Q: What is the target, and where does the binder sit?

A: It is EutM, a bacterial ethanolamine utilization protein. The site is mostly a face of beta strands, with nonpolar side chains flanked by charged ones. All structures and binding effects here, however plausible, are computed rather than measured.

Q: Here is the target: MSSDALGLIETRGLIGSIEAADAMVKAANVVLVGKEQVGGGLVTVMVRGDVGAVKAATDAGAESAAKVGEVISVHVIPRPHAEVEAILPRPASQTEKTLTLDFSADEGEDSAE

And here is the 83-residue starting minibinder: SEGYSEEAREILREAREILELYERMPKEERDEDSEYYGKSPEPPWIRGLRKIFRFYAARLRIRGQEEAAEELERALEEFIARQ

The two are predicted to dock like this:
């Protein structure tokens, strides 16, 4: 499903990225999206899955990778669409529900009383 | 209307969905799931977006989709500039 959360660990060097990927897929029910060298000797590993699994995987992956290399950053993109849709009733058309939310949006601050 | 591959179109669609997610996310929540272990003048959530988009751009370039990669990078910069 394209509504999965995404998890990303960036390491300096390939060794850390391999360890991060291995630890992530062992720690939680996530799928490895891939590994890309993004410049400057930095390697990024990305996984996808539900948000809880992705958070658990990135925590474990970063911890393991730090033992064998340098972890530069960890990022999770929380994509809650699948869980939200399962909980909330969904009309045949999403546009009216989304538009209702937009109609209630104001430019004002969230400084209500 | 470029002749983008199906994979490139999927990547661009996913990238736009990610930007829409952050557009609607309360600003105070945007950094909750990003950590950077160095110093940076940019907020962690922006650095996270840059890393994700660099990942996709690198993938597109390896597959010969340079124009899609450039569109991806431009979409991110335009989004960041509006923030």
């Amino acid at each position: 499903m394209s509504s999965d959360a995404l998890g990303l660990i960036e390491t300096r060097g390939l060794i850390g990225s391999i360890e991060a990927a291995d630890a992530m897929v062992k720690a939680a029910n996530v799928v490895l999206v891939g590994k890309e060298q993004v410049g400057g000797g930095l390697v990024t590993v990305m996984v996808r899955g539900d948000v809880g699994a992705v958070k658990a995987a990135t925590d474990a992956g970063a911890e393991s990778a730090a033992k064998v290399g340098e972890v530069i950053s960890v990022h999770v993109i929380p994509r809650p669409h699948a869980e939200v849709e399962a909980i909330l009733p969904r009309p045949a058309s999403q546009t009216e529900k989304t538009l209702t939310l937009d109609f209630s949006a104001d430019e004002g601050e969230d400084s209500a009383e | 209307s470029e002749g983008y591959s199906e994979e490139a179109r999927e990547i661009l669609r996913e990238a736009r969905e990610i930007l829409e997610l952050y557009e609607r996310m309360p600003k105070e929540e945007r950094d909750e799931d990003s950590e950077y272990y160095g110093k940076s003048p940019e907020p962690p959530w922006i650095r996270g977006l840059r890393k994700i988009f660099r990942f996709y751009a690198a993938r597109l370039r390896i597959r010969g989709q340079e124009e899609a990669a450039e569109e991806l990078e431009r979409a991110l910069e335009e989004f960041i500039a509006r923030q």

Each mutant is compared with the baseline, the best design so far. What do the binder changes R24D and G48N do?

A: The mutant ranks worse. Binder R24 has no steady contact, and G48 only grazes target H75. Asparagine may crowd that spot, but the mutant cannot be placed reliably, and neither change is isolated.

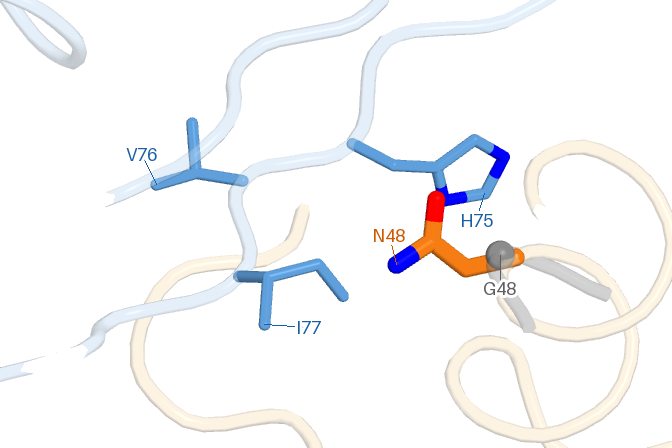
G48N is overlaid on the earlier pose near target H75, V76 and I77, with the old side chain gray, the new one orange and target residues blue. Here and below, any dashes link polar atoms that lie close in one sampled model; only those that persist from model to model count as bonds in the text.

Q: And G48Q with Y56F?

A: This scores far below the baseline. Binder G48 again gains a side chain near target H75, while Y56, which rests on target M46, loses its hydroxyl. No dependable pose shows which matters more.

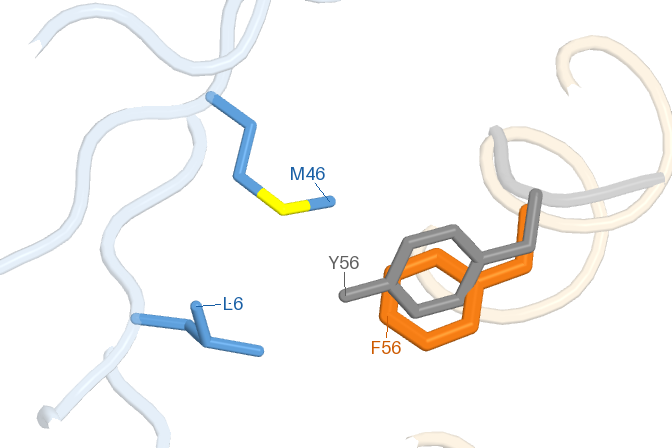
Y56F is overlaid on the earlier pose beside target L6 and M46.

Q: What about E17D?

A: It ranks about the same and is not kept. The shorter acid trades a salt bridge with target R79 for packing on target H81. The pose shifts and binder I18 reaches target P80, perhaps compensating.

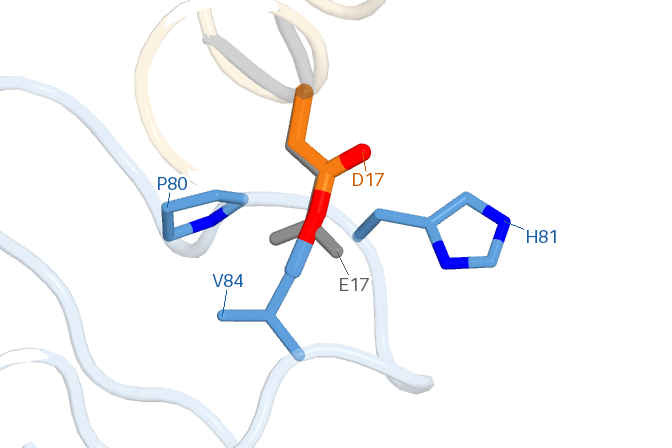
E17D appears in the new pose with target P80, H81 and V84.

Q: Y22L together with R24E?

A: The pair is predicted to bind more weakly. Binder Y22 lies against target I77, whereas R24 has no regular partner. Leucine may lack the ring's reach, but the placement is uncertain and the charge reversal could also contribute.

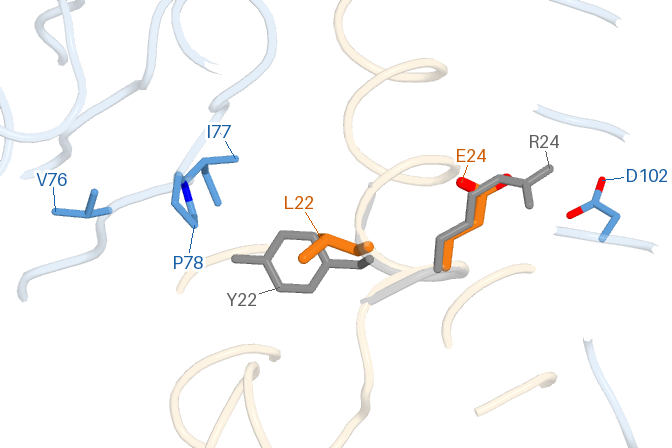
Y22L and R24E are overlaid on the earlier pose with target V76, I77, P78 and D102.

Q: How do E14R and Y36Q fare?

A: They score below the baseline. Binder E14 forms salt bridges with target R48 and R79, and binder Y36 touches target I72. The mutant gives up both the acid and the ring, and has no clear pose.

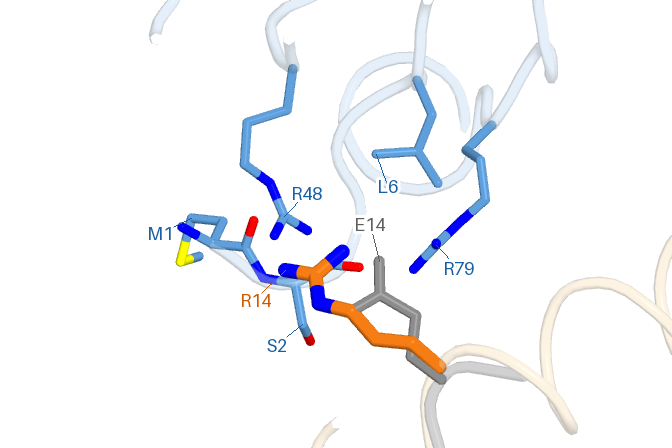
E14R is overlaid on the earlier pose with target M1, S2, L6, R48 and R79.

Q: What does I18Q do?

A: It is expected to give a weaker binder. Binder I18 sits against target I77, where a polar amide is probably a poor substitute, though the new contacts cannot be established.

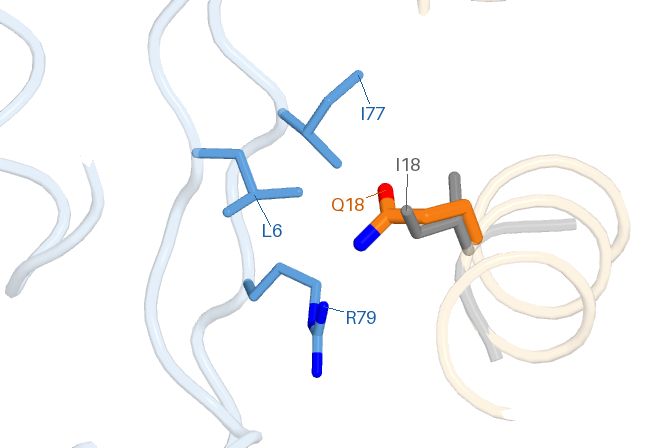
I18Q is overlaid on the earlier pose near target L6, I77 and R79.

Q: And E14R alone?

A: It ranks worse, so the starting design remains the baseline. No reliable pose emerges, but a positive charge facing target R48 and R79 plausibly turns attraction into repulsion.

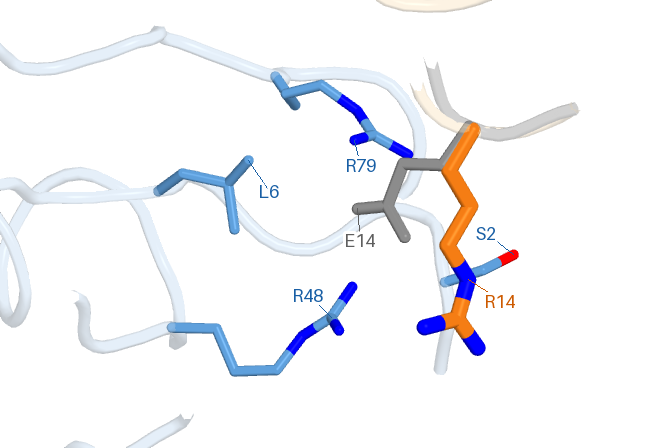
E14R is overlaid on the earlier pose beside target S2, L6, R48 and R79.

Q: What about I62R?

A: This is predicted to bind more tightly and becomes the baseline. In the binder's third helix, I62 only brushes target E36, whereas arginine forms a salt bridge with it. The pose shifts, and binder R59 also packs against that glutamate. These gains apparently outweigh the loss of binder Y36's packing and Y37's backbone hydrogen bond, both with target I72.

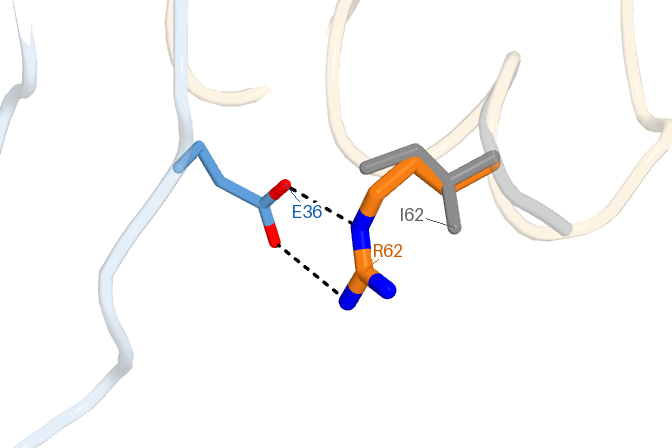
I62R appears in the new pose with target E36.

Q: And I52L?

A: The modelled interface improves greatly, and the change is kept. Also in the third helix, leucine retains target M46 and I77 but exchanges target L8 for L6. The pose shifts, and binder L21 leaves target P80. The two side chains are the same size, so leucine's branching, farther from the backbone, may suit this nonpolar patch or the helix better.

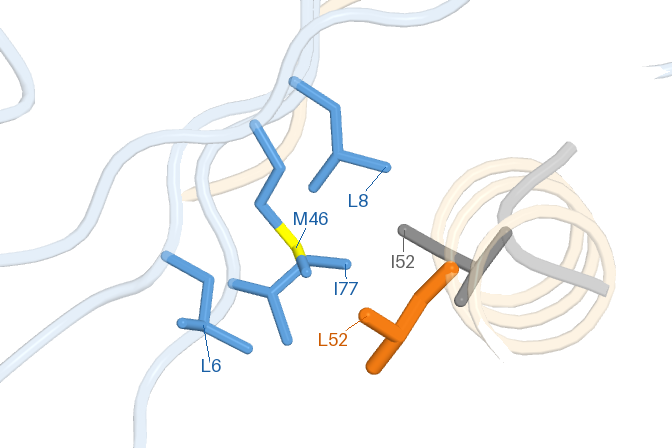
I52L is shown among target L6, L8, M46 and I77.

Q: How does E14Y compare?

A: It ranks far worse. The binder's salt bridge with target R79 gives way to a glancing contact with target L6, and the pose moves. Together with E14R, this suggests the negative charge matters.

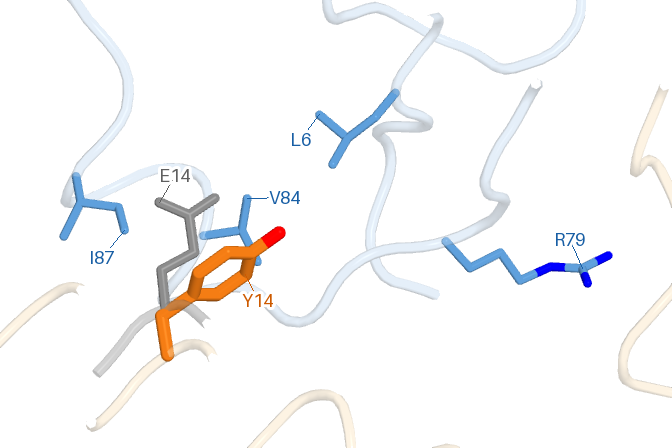
E14Y is shown with target L6, R79, V84 and I87.

Q: What does S1G do?

A: It scores about level with the baseline and is not kept. Neither residue holds onto the target. Elsewhere, binder L21 meets target P80 and binder E35 gains a backbone hydrogen bond with target V74, without evident benefit.

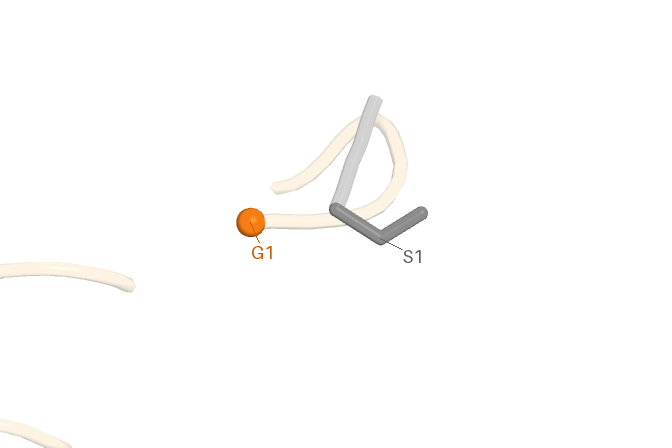
S1G is shown with no target residue close enough to draw.

Q: Y22M with R54F?

A: The modelled interface deteriorates. Binder M22 touches target P78, as Y22 does in this baseline. Binder R54 packs against target V38 and hydrogen bonds to its backbone, while phenylalanine hardly reaches it. That loss may outweigh new contacts from binder M25 and E35, but the two changes are not separated.

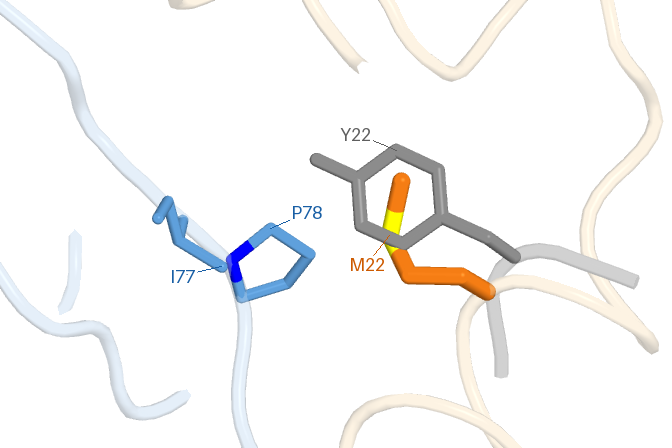
Y22M is shown beside target I77 and P78.

Q: And Y56F alone?

A: It is predicted to bind more weakly. Either ring rests on target M46, but the pose shifts and binder E14 loses its salt bridge with target R79, even as binder R54 gains one with target E10. The contacts reveal no direct role for the hydroxyl.

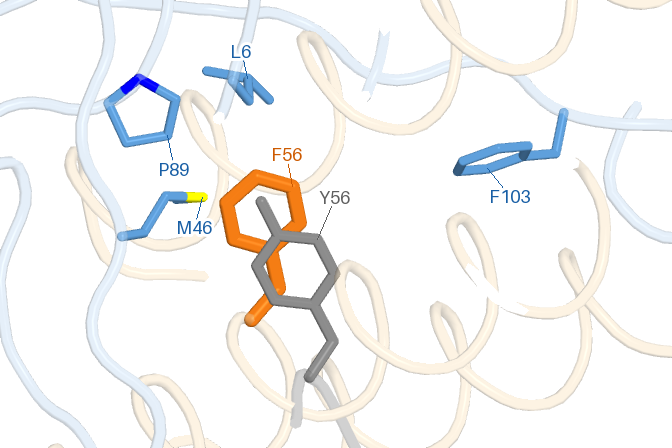
Y56F is shown with target L6, M46, P89 and F103.

Q: What about D33M?

A: The mutant scores below the baseline. This binder loop residue loses its salt bridge with target K55 and leans on target P78 instead. Binder L52 picks up target L8, but the added packing seems not to replace the charge pair.

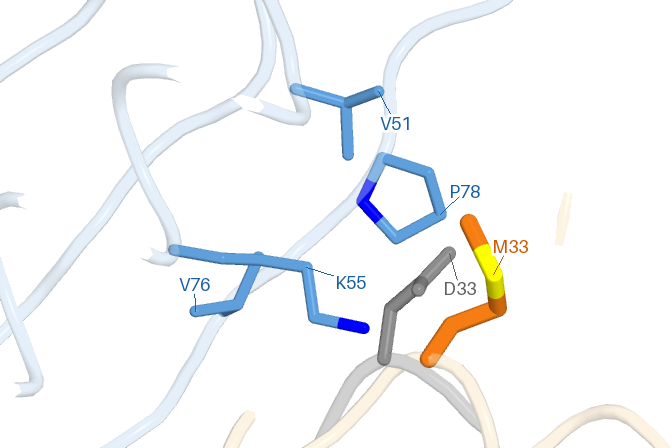
D33M is shown with target V51, K55, V76 and P78.

Q: Y36L with L52W?

A: This is expected to be a far weaker binder. In the baseline, binder Y36 touches target H75, and binder L52 nestles among target L6, M46 and I77. Tryptophan may be too bulky there, but no trustworthy pose results, and Y36L may share the blame.

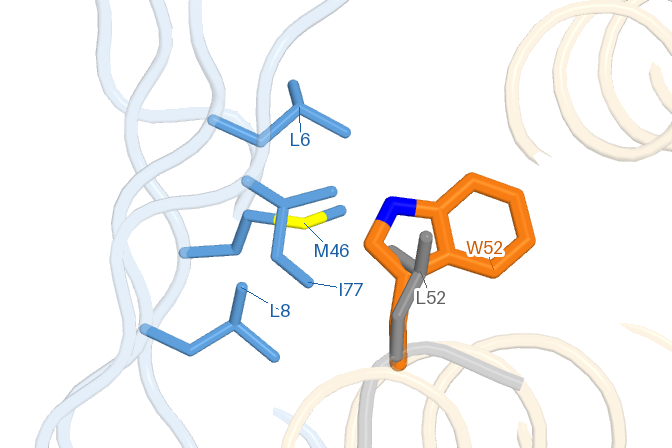
L52W is overlaid on the earlier pose among target L6, L8, M46 and I77.

Q: And K51T with R54E?

A: The pair ranks better, and both changes are kept. Binder T51 gives up lysine's salt bridge with target E10, keeps target H75 and adds target L8. Binder E54 still packs against target V38, but loses the backbone hydrogen bond and sits near the like charge of target E10. As the pose shifts, binder S34 hydrogen bonds to target H75 and binder L21 meets target P80, while binder Y37 leaves target V74. The new contacts may offset the poorer charge pairing, but neither change can be credited alone.

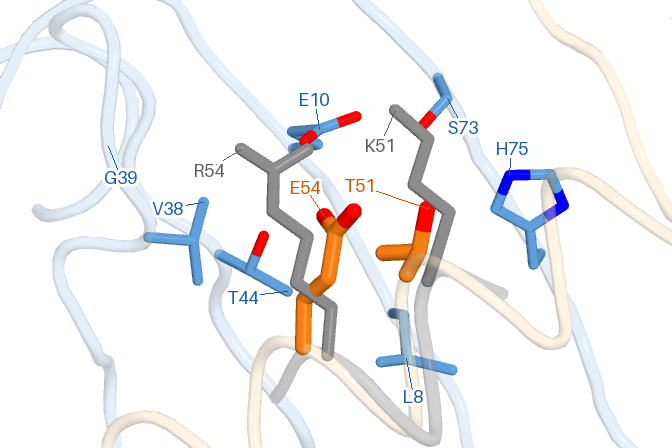
K51T and R54E are shown with target L8, E10, V38, G39, T44, S73 and H75.

Q: Which design ranks best overall?

A: The one carrying K51T, I52L, R54E and I62R, which scores far above the start and has a confidently predicted interface. Its sequence is: SEGYSEEAREILREAREILELYERMPKEERDEDSEYYGKSPEPPWIRGLRTLFEFYAARLRRRGQEEAAEELERALEEFIARQ

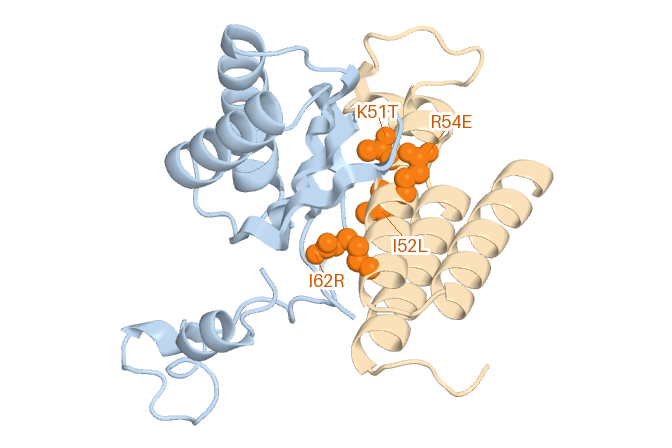
The whole complex shows the target in pale blue and the binder in pale orange, with side chains that differ from the start as orange spheres.

Q: What does this target want from a binder?

A: The predictions favor a nonpolar center: leucine at binder position 52 against target L6, L8, M46 and I77, with binder I18 on target I77 and tyrosine at binder position 56 on target M46. Binder F55 also packs broadly across the strands, though no mutant tests it. Alongside, binder D33, E35 and Y37 make backbone hydrogen bonds with target V76, V74 and I72.

Around that center, they favor complementary charges: acids at binder positions 14, facing target R48 and R79, and 33, facing target K55, and arginines at binder positions 59 and 62, facing target E36. Binder T51 and E54 are supported only as a pair.

They disfavor arginine or tyrosine at binder position 14, glutamine at 18, methionine at 33 and phenylalanine at 56. Enlarging binder G48, replacing the rings of Y22 or Y36, and putting tryptophan at 52 also look unfavorable, though that evidence comes only from paired changes.